# Reshaping a minibinder against trafficking protein particle complex subunit 2-like protein

The target is trafficking protein particle complex subunit 2-like protein, from Kickxellaceae.

Target sequence: MKLRCIAILNRQDIPVYMRSFDDAPSEESTVKYQYLAHTSVDVIEERMANAKSSSDLYLGLLQTVGELAIYGYVLNTGARILLVISVPESVVRSAAIREIFQQIHAGYIALICNPFNEGGKLVSSKFDLIINELGRVHAA

Starting binder sequence: SRFARMLRRLLRRKRNRYEQMLEMQAALDRMSGGEREKLARNVARDTREIKRRIKRMEEDLAAAN

Structure prediction before any mutation:
């Protein structure tokens, strides 16, 4: 699998982090990922409204658009993490996706516990290193 | 009431999304190229839909107060 984009929205549906891993990024692809993140919010709301119970933060596959698959994860704070993956012909294991979310979640918690955060946007060299490593490991 | 508070929170989220959809529309309008047309149609359609939902939610909120 290839990781294409990581997005984090706060509980007010404002994007506080967006990272693309495309080899040839464009302004159009940036807007495409922004749009996919917003359409995923509707899917998350449906899943959460219909859920009987769960302490599991992982929502799984939210939607597919062409060869892209979007996975979701909701924190107890109400923040949402979205993964956009370009899926090859091989099967994508749920455990691999969960592990990616768990690493992002751990990095995010460390980030928001930092009192020097500014303006509601997430800025951290340590967080960027975590995200860069995820992009490198899941390049193909 | 609980319903009114819930509706206000949902409405704020919808307004945030509407503002971002308008920015996407503006960005796409400045572009040219292939896949841009399908994306622009999708964004425009969803922008109109969320605007309609905001208006209906505002009417529901006014009726609840």

All structures and binding outcomes here are computational predictions, and none has been measured.

## The binder's first helix and the target's H38 and D42

The first candidate combines R17Y, in the binder's first helix, with D46Y, in its second. The prediction is a large regression from the baseline, meaning the best design so far, here the starting binder. The binder's R17 lies against the target's D13, H38 and V41, hydrogen-bonds to the H38 backbone and forms a salt bridge with D42. The binder's D46 touches and hydrogen-bonds to the target's Y35. With both tyrosines present, the model cannot place the binder reliably, so neither replacement can be judged separately.

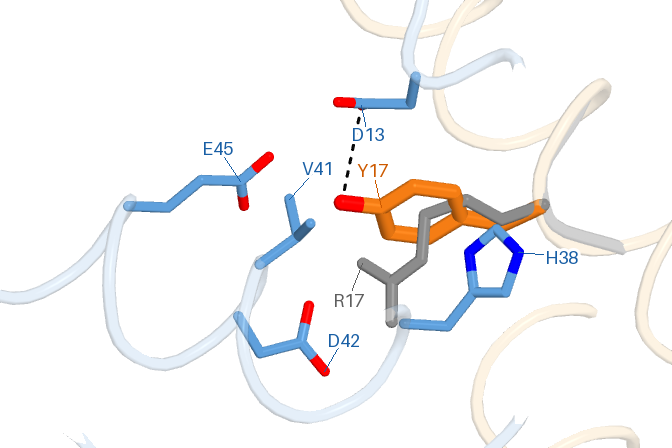
R17Y beside the target's D13, H38, V41, D42 and E45, with the old side chain gray, the new one orange and target residues blue. These views use one predicted model apiece and draw its polar contacts as dashes; the text counts only contacts that most of the models share.

The next candidate makes R17Y alone, and the computed outcome is negative for binding. Tyrosine keeps only the contact with the target's H38, and the binder's Q20 loses its hydrogen bonds to H38 and the D13 backbone. The binder's R53 pairs with the target's D42 instead, evidently without making up the loss. A neutral, rigid ring seems a poor substitute for a flexible, positive side chain between acidic residues.

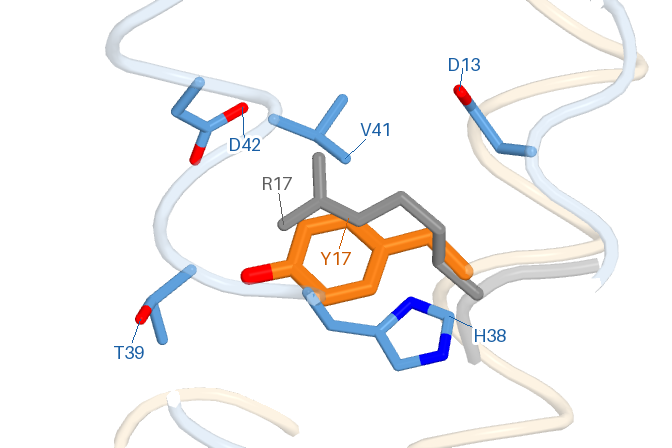
R17Y with the target's D13, H38, T39, V41 and D42.

## The turn between the helices and the target's Y35

M31N alters the end of the binder's first helix, and the predicted result is poorer binding. Methionine rests against the target's E27 and E28, whereas the shorter asparagine holds no lasting contact. Although the binder's A27 now touches the target's E27, its Q20 and M24 lose the target's H38. Glutamate has a nonpolar stem beneath its charged tip, which may be why methionine suits this spot.

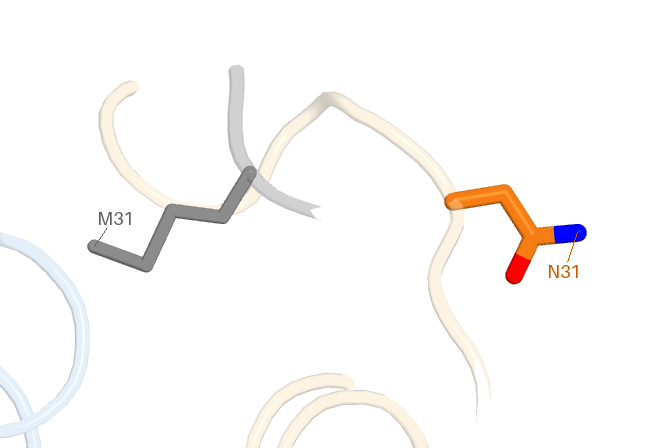
M31N, with the old binder laid onto the new pose and no target residue close enough to be drawn.

With E35W, in the binder's connecting loop, the complex is predicted to hold less tightly than the baseline. The original glutamate sits near the target's E28, a pairing of like charges. Tryptophan removes that pairing and both touches and hydrogen-bonds to E28, but the backbone of the binder's R36 loses its own hydrogen bond there. The bulky ring may disturb the loop by more than its new contacts repay.

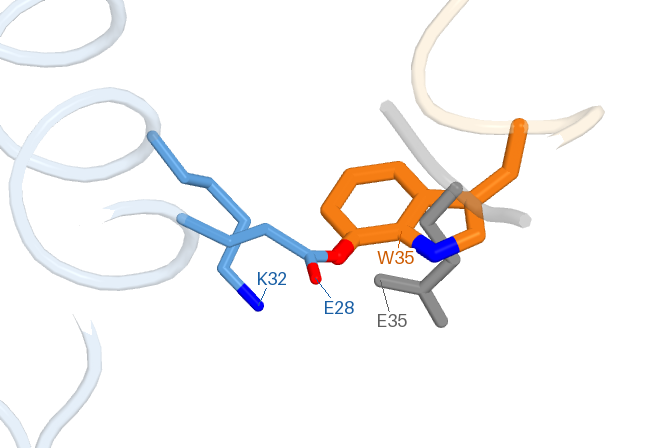
E35W with the target's E28 and K32.

Once N42L is introduced in the binder's second helix, the modelled interaction strengthens. Both asparagine and leucine lie against the target's Y35, so the partner is unchanged. The likely difference is chemical: leucine covers an aromatic ring without burying a polar amide, and it also favors a helix more than asparagine does. N42L joins the baseline.

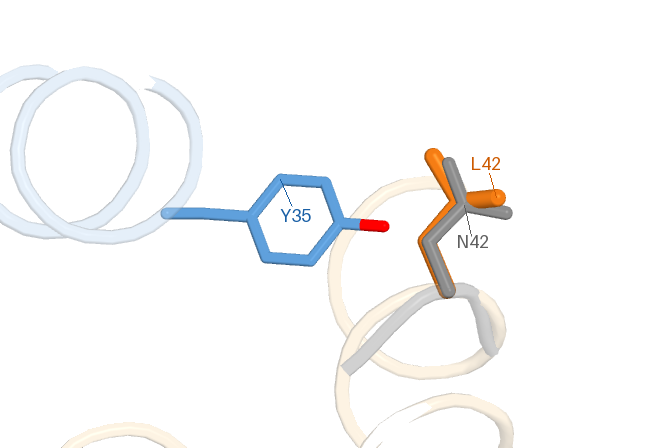
N42L with the target's Y35.

## The target's loop from Q12 to P15

Think of N16L with Q20L, both in the binder's first helix, as a large predicted downgrade to binding. The binder's N16 hydrogen-bonds to the backbone of the target's Q12 and touches I14, while its Q20 hydrogen-bonds to the D13 backbone and touches P15. The leucines still reach I14 and P15 but cannot make side-chain hydrogen bonds, and the binder's R13 stops resting on the target's D13. This loop seems to need polar partners, though the pair cannot show which replacement costs more.

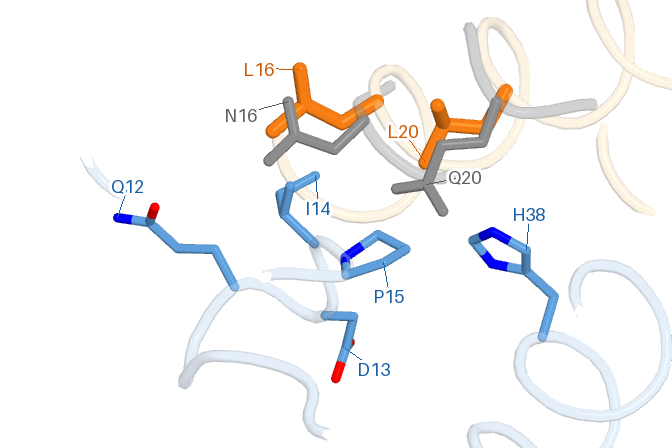
Q20L and N16L with the target's Q12, D13, I14, P15 and H38.

The candidate with R13M in the first helix and V43L in the second is a steep computed regression from the baseline. The binder's R13 forms salt bridges with the target's D13 and E45, despite the like-charged R80 nearby. Methionine touches Q12 and D13 as arginine does, but has no charge, and the binder's K14 and R17 take up E45. Leucine preserves valine's contact with the target's Y35, while the binder's M21 loses it. The missing charge is a plausible cause, but V43L may contribute.

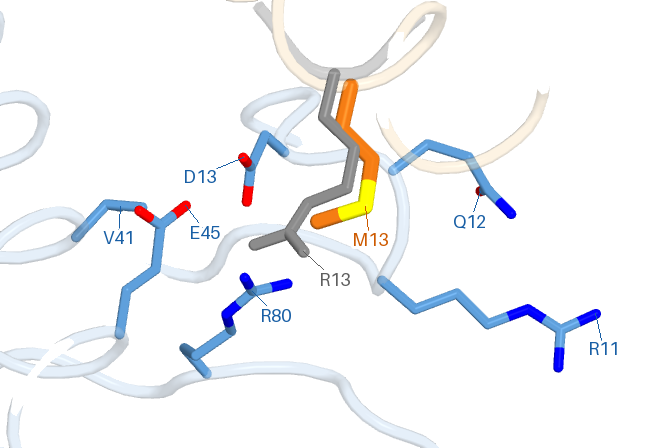
R13M with the target's R11, Q12, D13, V41, E45 and R80.

R17Y, now on the baseline carrying L42, computes as strongly negative for binding. Tyrosine again touches only the target's H38, giving up arginine's hydrogen bonds to that residue, its D42 salt bridge and its contacts with D13 and V41. New salt bridges from the binder's K14 and R53, to the target's E45 and D42 respectively, apparently cannot replace a side chain that ties the target's loop and helix together.

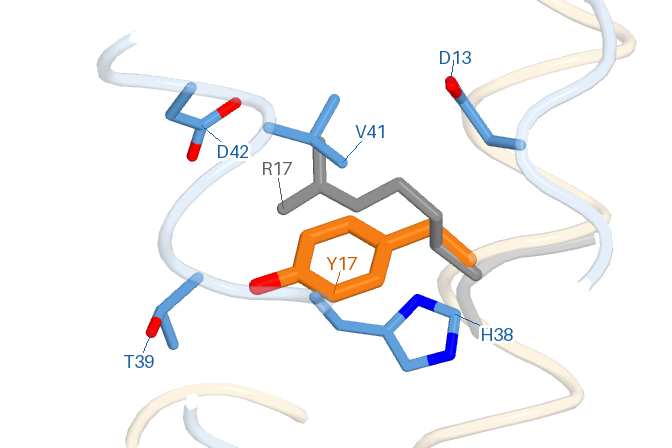
R17Y with the target's D13, H38, T39, V41 and D42.

For N16Y, the bottom line is poorer predicted binding. Tyrosine keeps the contact with the target's I14 but loses the hydrogen bond to the Q12 backbone. One helical turn away, the binder's Q20 also lets go of the target's D13 backbone and P15, suggesting that the larger ring changes how the helix sits against this loop.

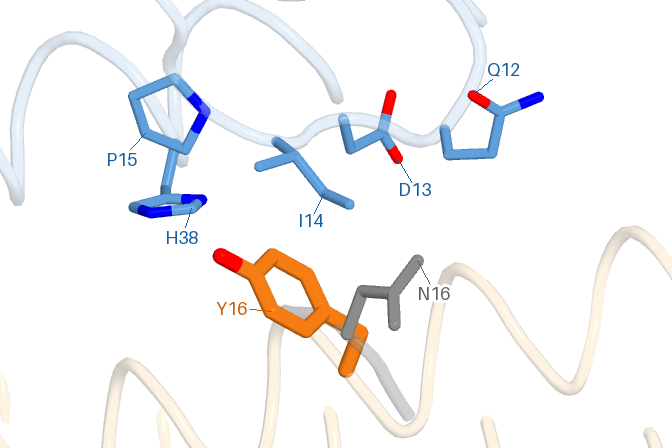
N16Y with the target's Q12, D13, I14, P15 and H38.

The N16R variant is expected to bind far less tightly than the baseline. Arginine lies against the target's Q12 and I14, yet the backbone hydrogen bond is gone, and the binder's R13 no longer rests on the target's D13. Arginine is a capable hydrogen-bond donor, so the difficulty is probably placing that donor correctly.

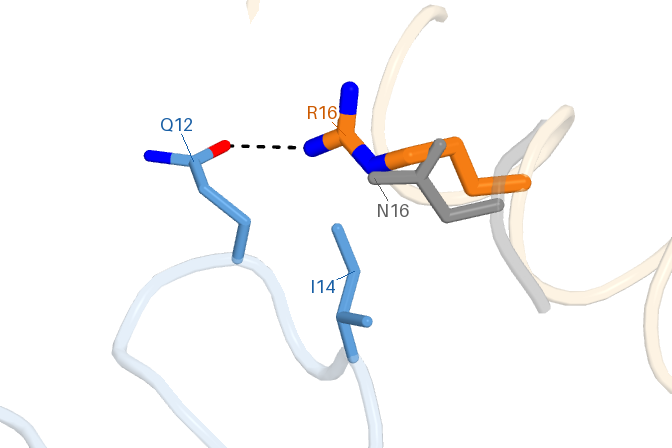
N16R with the target's Q12 and I14.

## The target's helix from E27 to Y35

Once the binder carries M31E, the predicted interaction weakens sharply. Methionine's packing against the target's E27 and E28 gives way to a negative charge close to E27, and a new contact there from the binder's A27 does not rescue it. Both polar replacements at position 31 lose the packing, and repulsion probably adds a further cost for glutamate.

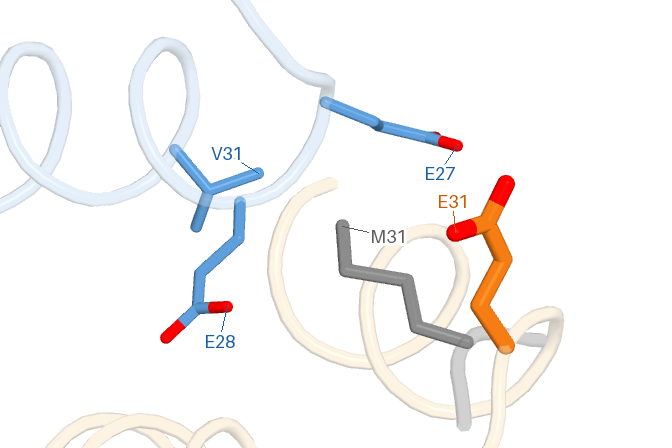
M31E with the target's E27, E28 and V31.

Think of S32G in the binder's loop, together with D46L in its second helix, as a predicted upgrade to binding. Neither serine nor glycine at position 32 keeps contact with the target. Leucine gives up aspartate's hydrogen bond to the target's Y35 but still lies against it. Meanwhile the binder's M21 leaves Y35, and its K14 gains a salt bridge with the target's E45. Leucine may cover the ring more favorably, and glycine may ease the turn, but their effects cannot be separated. Both join N42L in the baseline.

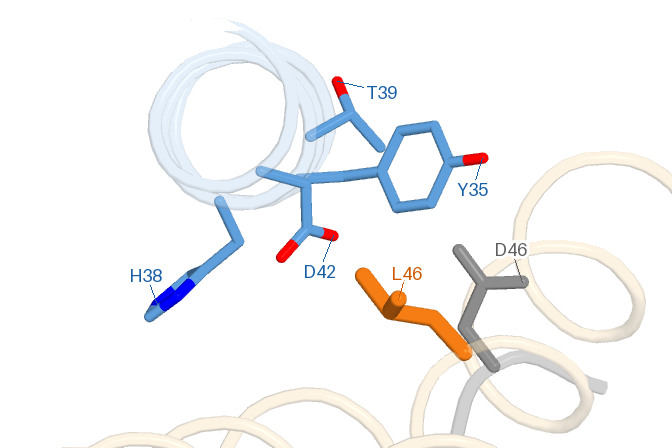
D46L with the target's Y35, H38, T39 and D42.

## The first helix along the target's Q12, D13 and H38

Pairing N16L with V43I gives a large predicted regression from this baseline. Isoleucine touches the target's Y35 just as valine does. Leucine touches the target's Q12 and I14 without the backbone hydrogen bond, and the binder's R13 loses both its packing and its salt bridge with the target's D13. That resembles the other changes at position 16, although V43I cannot be cleared.

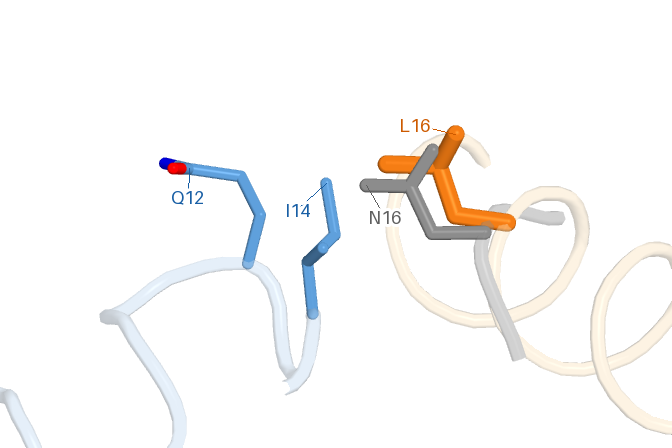
N16L with the target's Q12 and I14.

Computed against the baseline, Q20L alone is strongly negative for binding. The binder's glutamine spans the target's loop and helix here, hydrogen-bonding to the D13 backbone and to H38. Leucine retains only the contact with P15. The binder's R17 also loses the target's V41, and its M24 loses Y35. Leucine is similar in size to glutamine, so the missing amide is the likely problem.

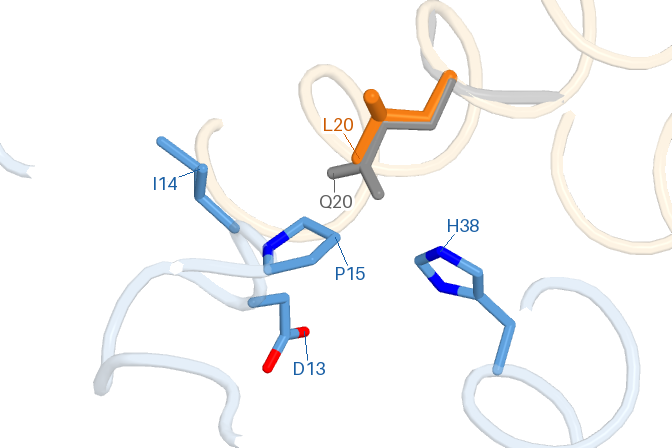
Q20L with the target's D13, I14, P15 and H38.

The bottom line on R17Y in the present baseline is much poorer predicted binding. Arginine's ties to the target's D13, H38, V41 and D42 give way to a complex with no dependable arrangement. There are no new contacts to interpret, but the changes elsewhere have evidently not made this arginine dispensable.

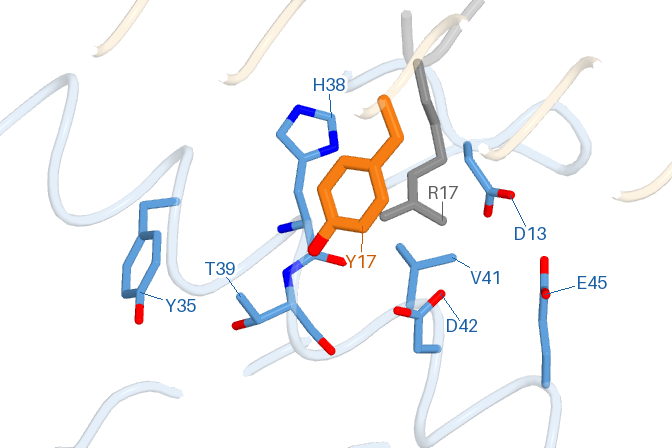
R17Y with the target's D13, Y35, H38, T39, V41, D42 and E45.

The Q20N variant is predicted to bind about as tightly as the baseline. The shorter asparagine loses the target's D13 backbone and P15, but still touches and hydrogen-bonds to H38. Set beside Q20L, this suggests that an amide able to engage H38 matters more than reaching the loop. With no clear gain, the baseline keeps Q20.

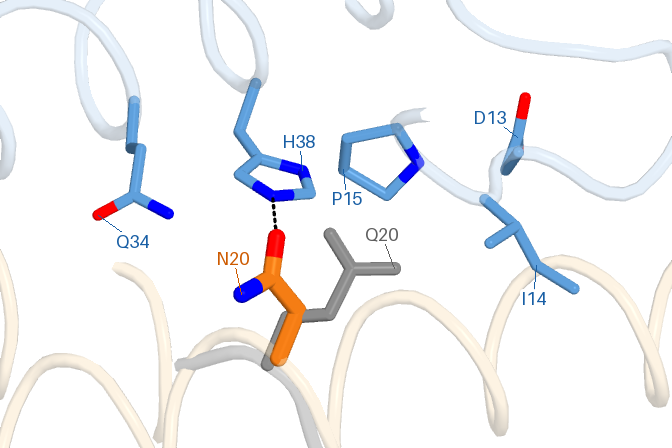
Q20N with the target's D13, I14, P15, Q34 and H38.

When N16Q is introduced, the modelled interaction weakens greatly. The binder's position becomes uncertain, so nothing can be said about what replaces asparagine's contacts with the target's Q12 and I14. Glutamine carries the same amide one carbon farther out, which suggests that position 16 depends on exact reach as well as chemistry.

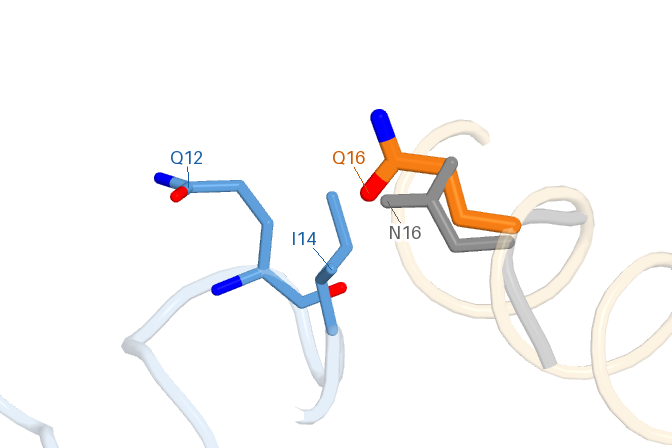
N16Q with the target's Q12 and I14, the variant laid onto the earlier design's pose.

N16L with Q20L, applied to the present baseline, amounts to a large downgrade in predicted binding. The pair removes the amides that bond to the target's Q12, D13 and H38, and this time no trustworthy binding mode emerges. The result agrees with Q20L alone, so it says little about N16L itself.

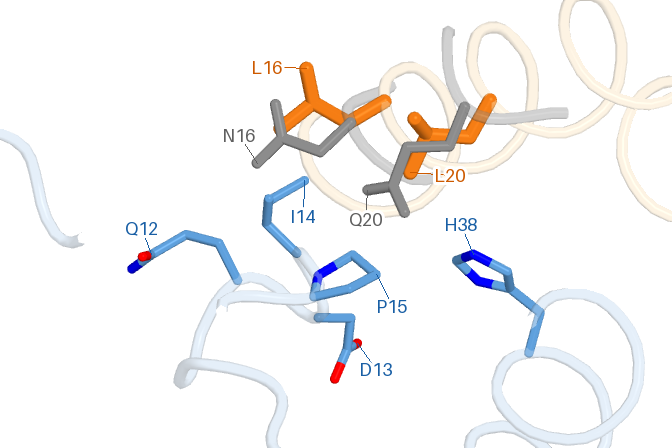
Q20L and N16L with the target's Q12, D13, I14, P15 and H38.

## The binder's loop beside the target's E28

The candidate carrying E35N is a predicted improvement on the baseline. Both glutamate and asparagine only graze the target's E28, so the contacts do not explain the gain. One possibility is that asparagine removes a negative charge near an acidic patch without the bulk of tryptophan. E35N is carried forward.

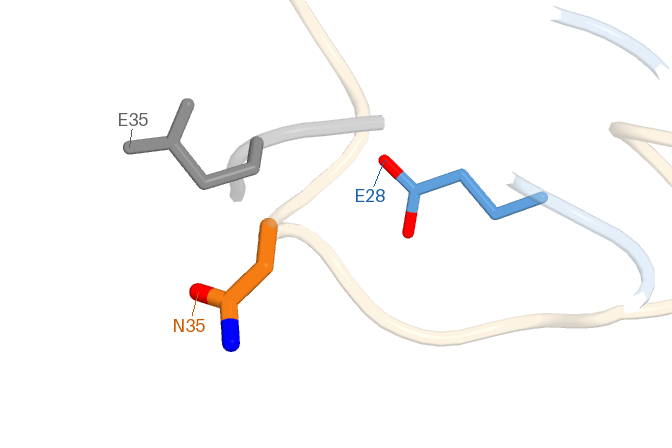
E35N with the target's E28.

## The complex as a whole

The best design carries S32G, E35N, N42L and D46L. It is predicted to bind far better than the starting binder, with a confidently modelled interface.

Final binder sequence: SRFARMLRRLLRRKRNRYEQMLEMQAALDRMGGGNREKLARLVARLTREIKRRIKRMEEDLAAAN

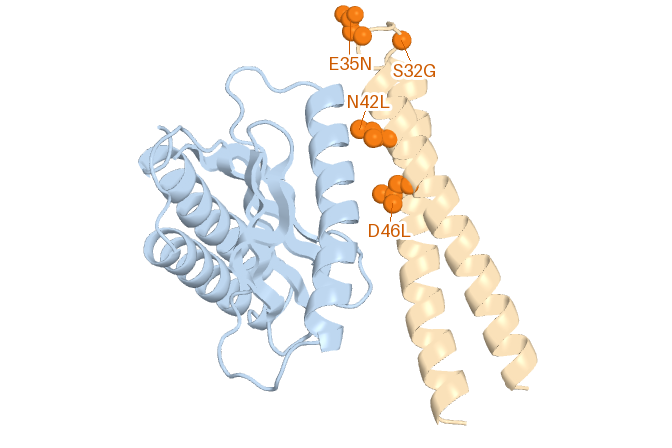
The whole final complex, with the target pale blue, the binder pale orange and side chains that differ from the start as orange spheres.

## What this target wants from a binder

The predictions favor precise polar contacts from the binder's first helix. Position 17 suits arginine, which spans the target's D13, H38 and D42. Position 16 suits asparagine, with the right reach for the target's Q12 backbone. Position 20 suits an amide, glutamine or asparagine, near the target's H38. The binder's R13, K14 and R53 supply further positive charge for the target's D13, E45 and D42, though none is tested alone.

Around the target's V31 and Y35, the predictions favor nonpolar side chains: the binder's M24, L28, L39, L42, V43 and L46. The evidence is most direct for L42, since L46 arrives together with G32. Beside the target's E27 and E28, they favor methionine at binder position 31 and a small, neutral asparagine at 35.

The predictions argue against tyrosine at binder position 17, longer or bulkier side chains at 16, leucine at 20, asparagine or glutamate at 31, and tryptophan at 35. Added nonpolar surface appears useful against the target's Y35, but costly where it removes the hydrogen bonds and salt bridges that hold the first helix in place.